User: The target is a Rap1a immunity protein domain-containing protein from Sphingomonadales, possibly just one domain of it.

Target sequence: MKTIIAAFLFAGSQTAAAAESPCMTRTEFNDMSLFVLPALLDGAAAKCQAYLPANAYLLTGGRTFASRLKVQSDARAEEAIAGFVKIGGSKLPEGVSGATLGSFIRDMARSEPFKKIGAGECATIDEASELLAPLPPENLANLVRLLITQSTKKDKNPPFRFCPTEAM

Starting minibinder, 63 residues: SYLAIFILALRSLARFLRENFGDDDDELEEELDRIEEIADDMEDFDDNNFGDAFEDYVEEHGQ

This is the structural model for those sequences.
């Protein structure tokens, strides 16, 4: 009697113990990365135009590149925003749409990383953007994912973790 | 944490470069310190200011 009850409760506990700490899939990370990448390029260009020659890639070809990425980014925007909601938790004001969150995240991506950069950082960003522009956006996101994975192996409480072997 | 992917990407890049190329290059170490400073500032914003900034954003654009 007691053994059967204990086994039943244990089995129920296992089925109810789904994801206390949600993992991020590769597809979610790729969509989120593509979502912010055009804004990152726009913000870098806006900040760095004071420090770069007018013909720098970031200010010329980089503008076209960002516009093309925006088309792909907008096509997957709802999926990307769902990923941000998933890792951000539940502290959104009542009645606020995911689209409003997405717009705010892009505004932050356009400004916050670049507040304190100057000529040296701008030269590096310009060179990096030209070198990375030929990569498919998914390849760039996969490289960043690999870097994060290696960097966080020893972290006991990472802000998020990647799902094991995600096929979807 | 809404900005976690930015923060982790920056810290991961800095760690990789420091571990593999940081010895004997004071200029690189200074640049990596700047990257870590950006990550620290974004983390502080994400932890302490994101909610209020988003609320202000909603009021400005949600009217």
């Amino acid at each position: 009697m007691k053994t059967i009850i204990a086994a039943f409760l244990f089995a129920g506990s296992q089925t109810a113990a789904a994801a206390e700490s949600p993992c991020m899939t590769r597809t979610e990370f790729n969509d989120m990365s593509l979502f912010v990448l055009p804004a990152l390029l726009d913000g870098a260009a806006a900040k760095c135009q004071a420090y770069l020659p007018a013909n720098a890639y970031l200010l010329t070809g980089g503008r076209t590149f960002a516009s093309r990425l925006k088309v792909q980014s907008d096509a997957r925007a709802e999926e990307a925003i769902a990923g941000f909601v998933k890792i951000g938790g539940s502290k959104l004001p009542e009645g606020v749409s995911g689209a409003t969150l997405g717009s705010f995240i892009r505004d932050m991506a356009r400004s916050e990383p670049f507040k304190k950069i100057g000529a040296g950082e701008c030269a590096t960003i310009d060179e990096a953007s030209e070198l990375l522009a030929p990569l498919p956006p998914e390849n760039l996101a996969n490289l960043v994912r690999l870097l994060i994975t290696q960097s966080t192996k020893k972290d006991k409480n990472p802000p998020f973790r990647f799902c094991p072997t995600e096929a979807m | 944490s809404y900005l976690a992917i930015f923060i982790l990407a920056l810290r991961s890049l800095a760690r990789f470069l420091r571990e593999n190329f940081g010895d004997d290059d004071d200029e690189l170490e200074e640049e990596l310190d700047r990257i870590e400073e950006i990550a620290d500032d974004m983390e502080d914003f994400d932890d302490n200011n994101f909610g209020d900034a988003f609320e202000d954003y909603v009021e400005e654009h949600g009217q």

Where does the binder sit?

Model: Its two helices lie across a largely hydrophobic surface. The first helix and the short loop before it meet target residues including Met32, Phe84, Ile148 and Phe160. The second runs from the target's charged Glu121 and Lys116 toward Phe104 and Val96. The structures are computed, and every effect comes from comparing predicted interfaces, with nothing measured.

User: Binder Val58, in the second helix, rests against target Val96. With valine 58 to histidine, is binding tightened or loosened?

Model: Loosened, going by the prediction, so the starting design remains the parent sequence. His58 still touches Val96, but neighboring binder Tyr57 loses its hydrogen bond to target Ser103. A larger, more polar ring probably suits this nonpolar spot less well.

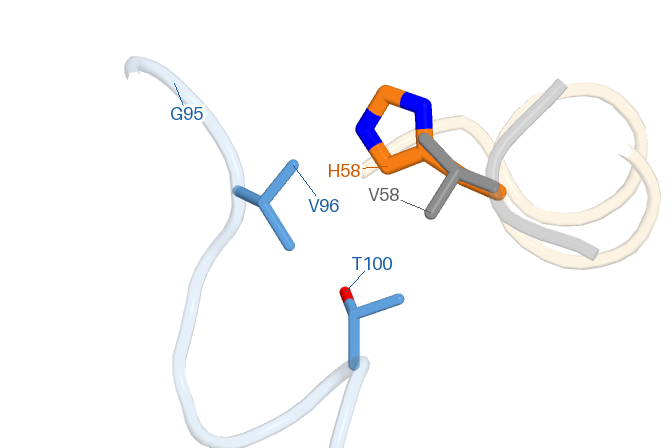
Valine 58 to histidine beside target Gly95, Val96 and Thr100, with the old side chain gray, the new one orange and target residues blue. The close-ups each come from a single predicted structure, whose polar contacts are dashed; the text follows the consensus of the predictions, so the two can differ.

User: Binder Ala9, in the first helix, only grazes target Val144 and Ile148. Does alanine 9 to serine tend to improve or spoil binding?

Model: The model suggests neither, and the parent sequence stays. The binder shifts somewhat, yet Ser9 grazes the same residues. Its hydroxyl seems small enough to tolerate but finds no partner.

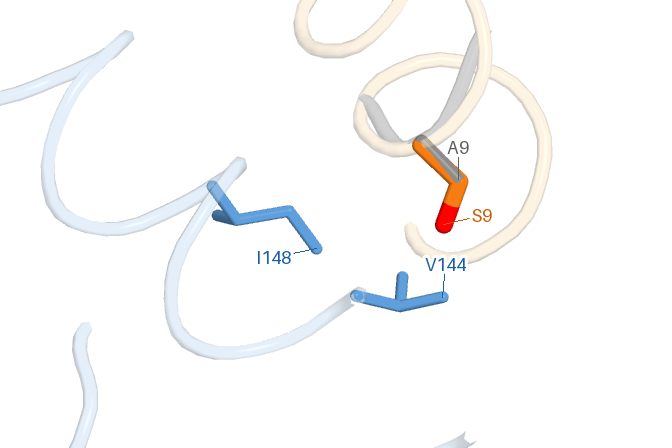
Alanine 9 to serine, with target Val144 and Ile148.

User: Binder Leu8 sits against target Ile148, Thr152, Pro159 and Phe160, while binder Phe50 covers target Leu101 and Phe104. Is leucine 8 to phenylalanine, with phenylalanine 50 to methionine, harmful or helpful?

Model: Very harmful, the prediction says, so neither is kept. Phe8 retains its neighbors, but Met50 lacks the Leu101 contact. The binder shifts, and its Ser1 loses a backbone hydrogen bond to target Ile87. Crowding at 8 or thinner packing at 50 could be responsible.

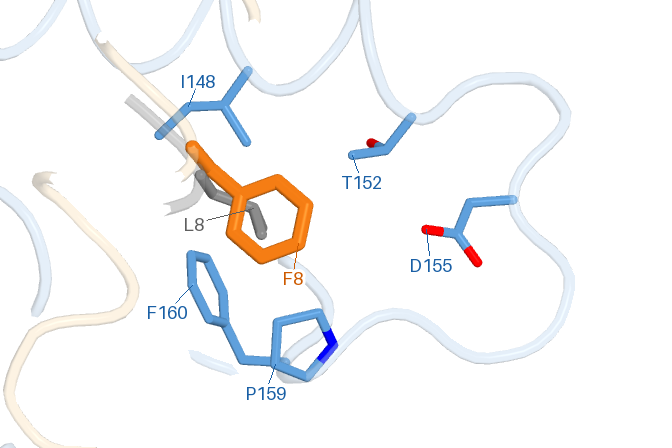
Leucine 8 to phenylalanine, among target Ile148, Thr152, Pro159 and Phe160.

User: In the parent sequence, Ser1 makes that backbone bond to target Ile87. Does serine 1 to tryptophan weaken or strengthen the binder's grip?

Model: It greatly weakens the predicted grip and is dropped. The model can no longer place the binder reliably. Tryptophan has the same backbone groups, so its bulk may prevent this end from approaching closely.

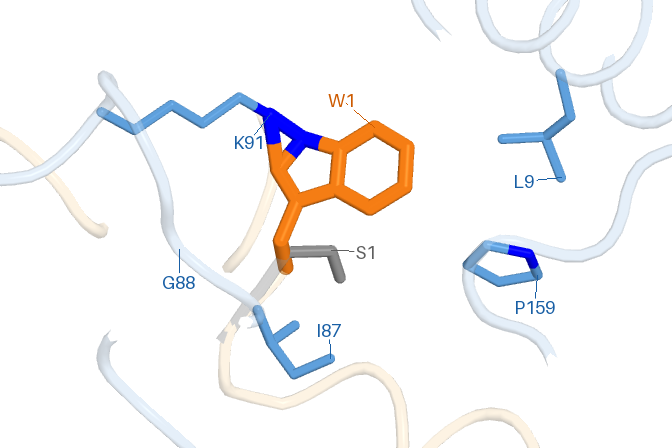
Serine 1 to tryptophan, near target Ile87, Gly88 and Lys91.

User: I only have budget for designs that improve binding. Binder Ala4, in the first helix, touches target Phe160. Does alanine 4 to leucine qualify?

Model: It doesn't; predicted binding goes down. Leu4 reaches target Pro159 as well as Phe160, but binder Ile5 loses target Phe84 and Phe160, and Ser1's backbone bond disappears. The larger side chain seems to gain contact at its neighbors' expense.

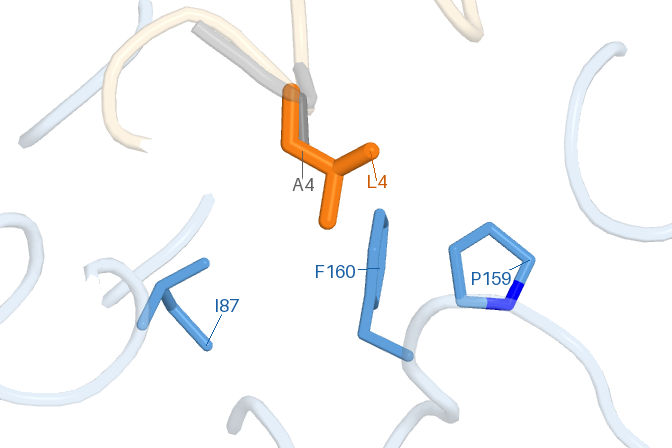
Alanine 4 to leucine, with target Ile87, Pro159 and Phe160.

User: Binder Ile7 has no consistent target contact. Binder Arg34, in the second helix, forms a salt bridge with target Glu121 and a hydrogen bond to target Lys116's backbone. Do isoleucine 7 to valine and arginine 34 to lysine tighten or loosen binding?

Model: They tighten it in the model, and this design becomes the parent sequence. Val7 still has no regular partner. Lys34 gives up the backbone bond but keeps the salt bridge and lies against Glu121. As the binder shifts, its Glu37 pairs with target Lys116 and its Met42 reaches target Glu112. Better charge pairing may explain the gain, though neither change can be credited alone.

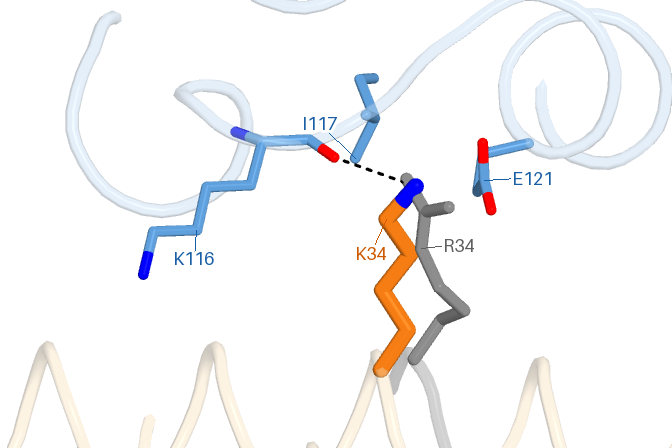
Arginine 34 to lysine, with target Lys116, Ile117 and Glu121.

User: Binder Glu31 lies near the like charge of target Glu121, and the binder's terminal Gln63 brushes target Gly95, Val96 and Thr100. Do glutamate 31 to serine and glutamine 63 to serine improve or spoil binding?

Model: Predicted binding is about the same, so neither is adopted. Ser31 hydrogen-bonds to Glu121, and Ser63 to the Gly95 backbone. Such bonds at the rim may do little more than replace bonds to water.

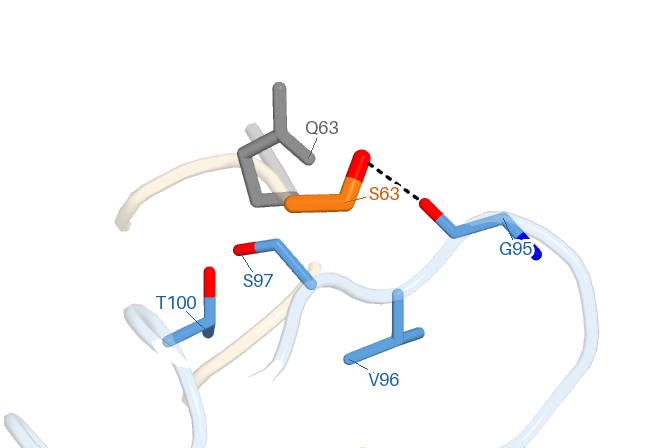
Glutamine 63 to serine, beside target Gly95, Val96, Ser97 and Thr100.

User: Binder Tyr57 lies on target Thr100, Ser103 and Phe104, with a hydrogen bond to Ser103. Is tyrosine 57 to leucine harmful or helpful?

Model: Severely harmful, as modelled, and it is discarded. No dependable bound arrangement emerges. Leucine offers neither a broad ring nor a hydroxyl, and this partly polar patch may need both.

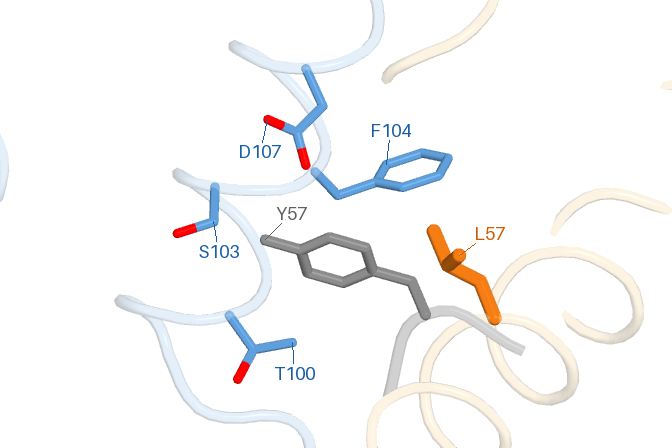
Tyrosine 57 to leucine, with target Thr100, Ser103, Phe104 and Asp107.

User: Binder Ile5 nestles among target Phe29, Met32, Phe84 and Phe160, and binder Phe6 meets target Val36, Leu40 and Ala109. Does isoleucine 5 to tryptophan, with phenylalanine 6 to tyrosine, weaken or strengthen the grip?

Model: The computed grip is far weaker, so the parent sequence stands. Trp5 spreads onto target Met24, Ser33 and Val36, while Tyr6 leaves Val36 and Ala109, keeps Leu40 and reaches target Pro113. Together they may overfill the space, but their effects can't be separated.

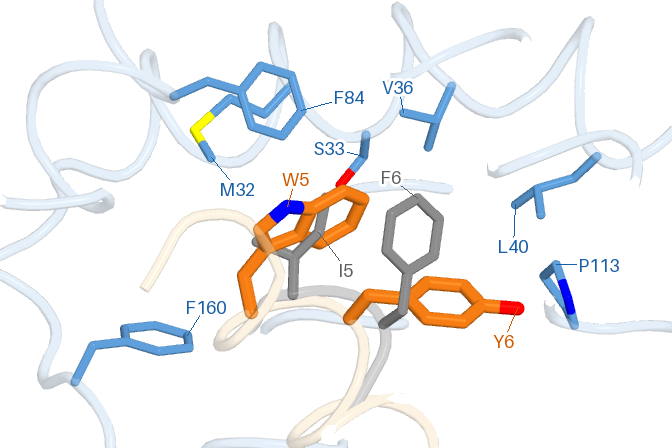
Isoleucine 5 to tryptophan and phenylalanine 6 to tyrosine, among target Met32, Val36, Leu40, Phe84, Pro113 and Phe160.

User: Binder Ala9 still skims target Val144 and Ile148. Binder Arg15 touches target Ser151, hydrogen-bonds to its backbone and forms a salt bridge with target Asp155. Does alanine 9 to leucine, with arginine 15 to lysine, earn a place in my budget?

Model: No, predicted binding falls sharply. Leu9 settles against Val144, and Lys15 holds Ser151 but loses Asp155. Binder Tyr57 also loses its hydrogen bond. Lysine's shorter reach could be the cause, as could crowding at a position that tolerates little serine's modest size.

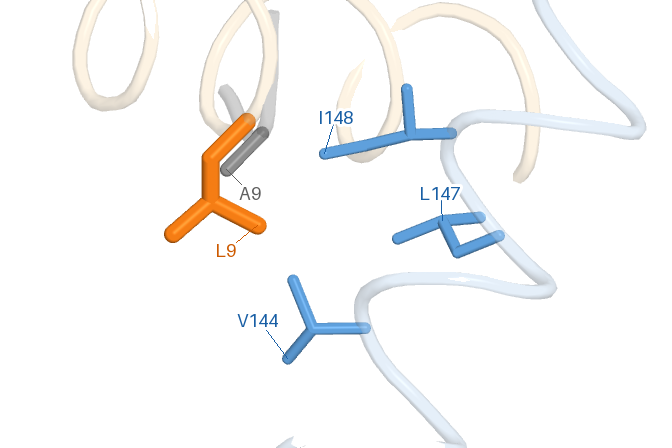
Alanine 9 to leucine, with target Val144, Leu147 and Ile148.

User: Back to binder Ala4, against target Phe160. With alanine 4 to methionine, is binding tightened or loosened?

Model: Loosened, by the look of the model, so alanine stays. Met4 touches target Pro159 instead of Phe160. Since leucine also fares worse, room here seems limited even for a flexible side chain.

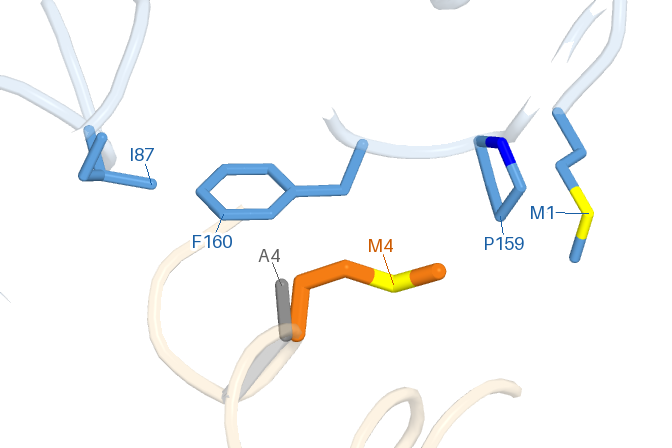
Alanine 4 to methionine, near target Ile87, Pro159 and Phe160.

User: The parent sequence still has Phe6 against target Val36, Leu40 and Ala109. Does phenylalanine 6 to serine tend to improve or spoil binding?

Model: It is predicted to spoil it badly and is set aside. Ser6 leaves those partners and only brushes target Gly12, Ser13 and Gln14. Binder Ile5 also loses target Phe84. A small polar residue probably leaves the hydrophobic patch poorly covered.

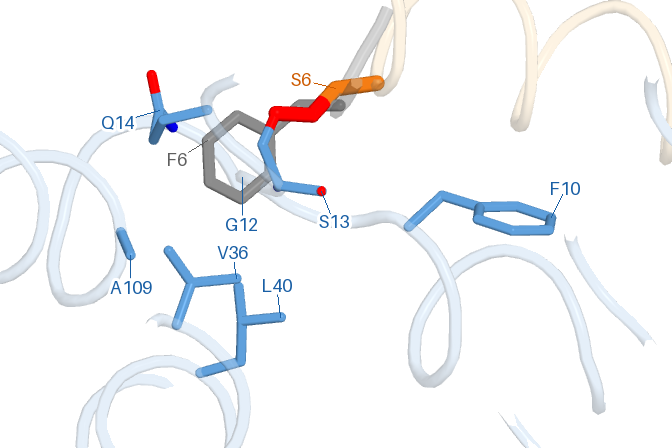
Phenylalanine 6 to serine, with target Gly12, Ser13, Gln14, Val36, Leu40 and Ala109.

User: At that same position, with the same target neighbors, is phenylalanine 6 to isoleucine harmful or helpful?

Model: Helpful, the prediction indicates, and this becomes the parent sequence. Ile6 keeps only Ala109, but binder Leu3 now meets target Met108, and binder Ile5 reaches target Met24. Unlike serine, isoleucine remains hydrophobic, and being more compact than either aromatic residue, it may let its neighbors settle closer.

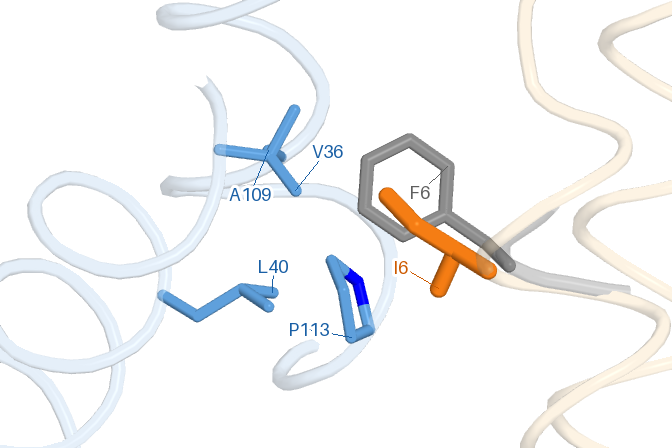
Phenylalanine 6 to isoleucine, with target Val36, Leu40, Ala109 and Pro113.

User: Binder Ile5 now contacts target Met24, Phe29, Met32, Phe84 and Phe160, and binder Phe16 rests on target Leu147 and Gln150. Do isoleucine 5 to lysine and phenylalanine 16 to alanine weaken or strengthen the grip?

Model: They weaken the modelled grip drastically, and neither is retained. The binder's placement becomes uncertain. Burying a charge in a nonpolar pocket is usually costly, and alanine removes a ring's worth of packing, so either could be responsible.

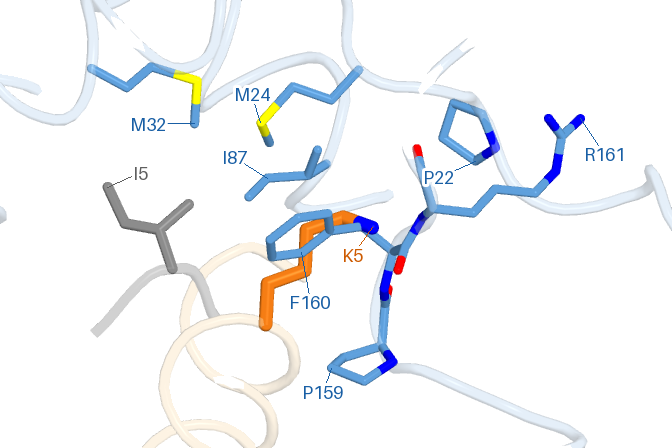
Isoleucine 5 to lysine, overlaid on the parent's pose near target Met24, Met32, Ile87 and Phe160.

User: Binder Phe45, in the second helix, lies against target Met108 and Glu112. Does phenylalanine 45 to lysine qualify for the budget?

Model: It doesn't; predicted binding drops steeply, with no convincing pose. Although lysine could in principle pair with Glu112, this spot seems to depend on a ring covering Met108 and the nonpolar part of the glutamate.

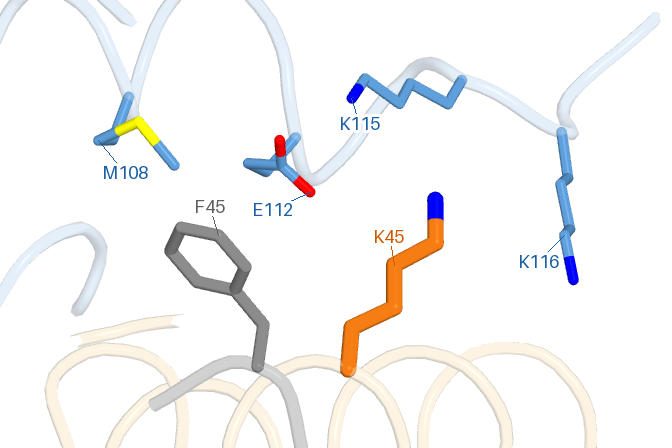
Phenylalanine 45 to lysine, with target Met108, Glu112, Lys115 and Lys116.

User: In the current parent sequence, Glu31 has no lasting target contact. With glutamate 31 to leucine, is binding tightened or loosened?

Model: Tightened, according to the model, making this the parent sequence. Leu31 just grazes target Thr124. Binder Lys34 gains a hydrogen bond to target Lys116's backbone, while some contacts near the binder's N-terminus disappear. Removing a charge near target Glu121 might help, but the Ser31 design does that without a gain, so the contacts don't fully explain the result.

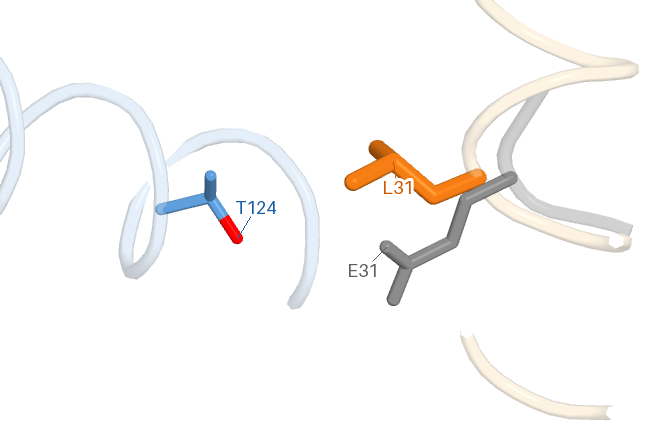
Glutamate 31 to leucine, beside target Thr124.

User: Binder Tyr2 touches target Phe84, Gly88 and Leu101, and binder Lys34 has that backbone bond and lies against target Glu121. Do tyrosine 2 to histidine and lysine 34 to asparagine improve or spoil binding?

Model: They are expected to spoil it considerably, so neither is kept. His2 loses Phe84, and Asn34 hydrogen-bonds to Glu121 but no longer reaches Lys116. The smaller ring, the missing positive charge or both may be to blame.

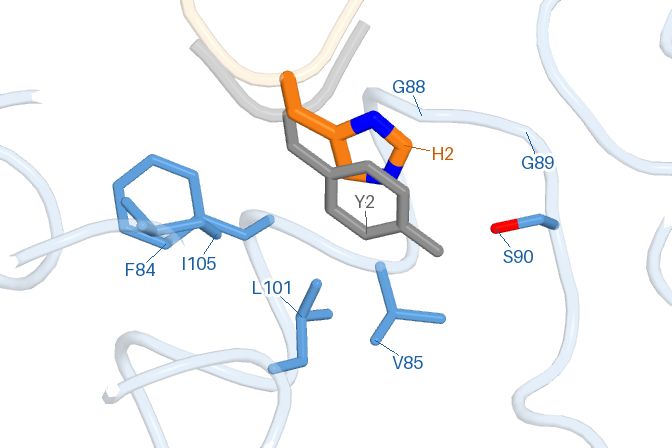
Tyrosine 2 to histidine, among target Phe84, Gly88, Leu101 and Ile105.

User: Which design comes out best overall?

Model: The one combining phenylalanine 6 to isoleucine, isoleucine 7 to valine, glutamate 31 to leucine and arginine 34 to lysine. Its interface is confidently modelled, and its predicted binding is far better than the start's.

Its sequence is: SYLAIIVLALRSLARFLRENFGDDDDELEELLDKIEEIADDMEDFDDNNFGDAFEDYVEEHGQ

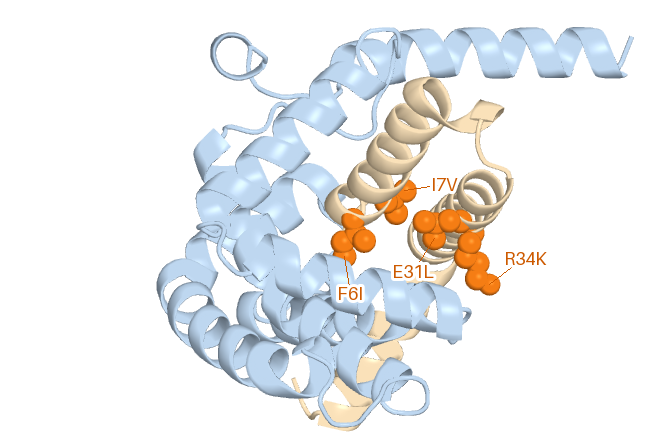
The whole final complex, with the target pale blue, the binder pale orange and side chains that differ from the start as orange spheres.

User: So what does this target want from a binder?

Model: The predictions favor well-fitted hydrophobic packing. At the binder's N-terminal end, that means small residues at 1 and 4 and a compact nonpolar one at 6, facing target Ala109. Binder Tyr2, Ile5, Leu8 and Phe16 supply further packing and look worth keeping, though their replacements appear only in paired changes.

On the second helix, the predictions favor phenylalanine at 45 over target Met108, tyrosine at 57 by target Ser103 and Phe104, and valine at 58 against target Val96, with binder Phe50 and Phe54 also covering Phe104. Leucine is preferred to glutamate at 31. The best design also has complementary charges: binder Arg15 at target Asp155, binder Lys34 near target Glu121, and binder Glu37 and Asp41 at target Lys116.

The predictions argue against adding bulk at 1 or 4, putting polar or charged residues into the hydrophobic patches, and giving up the rings at 45 or 57. Extra contacts alone don't guarantee better predicted binding, especially when they displace a neighbor's.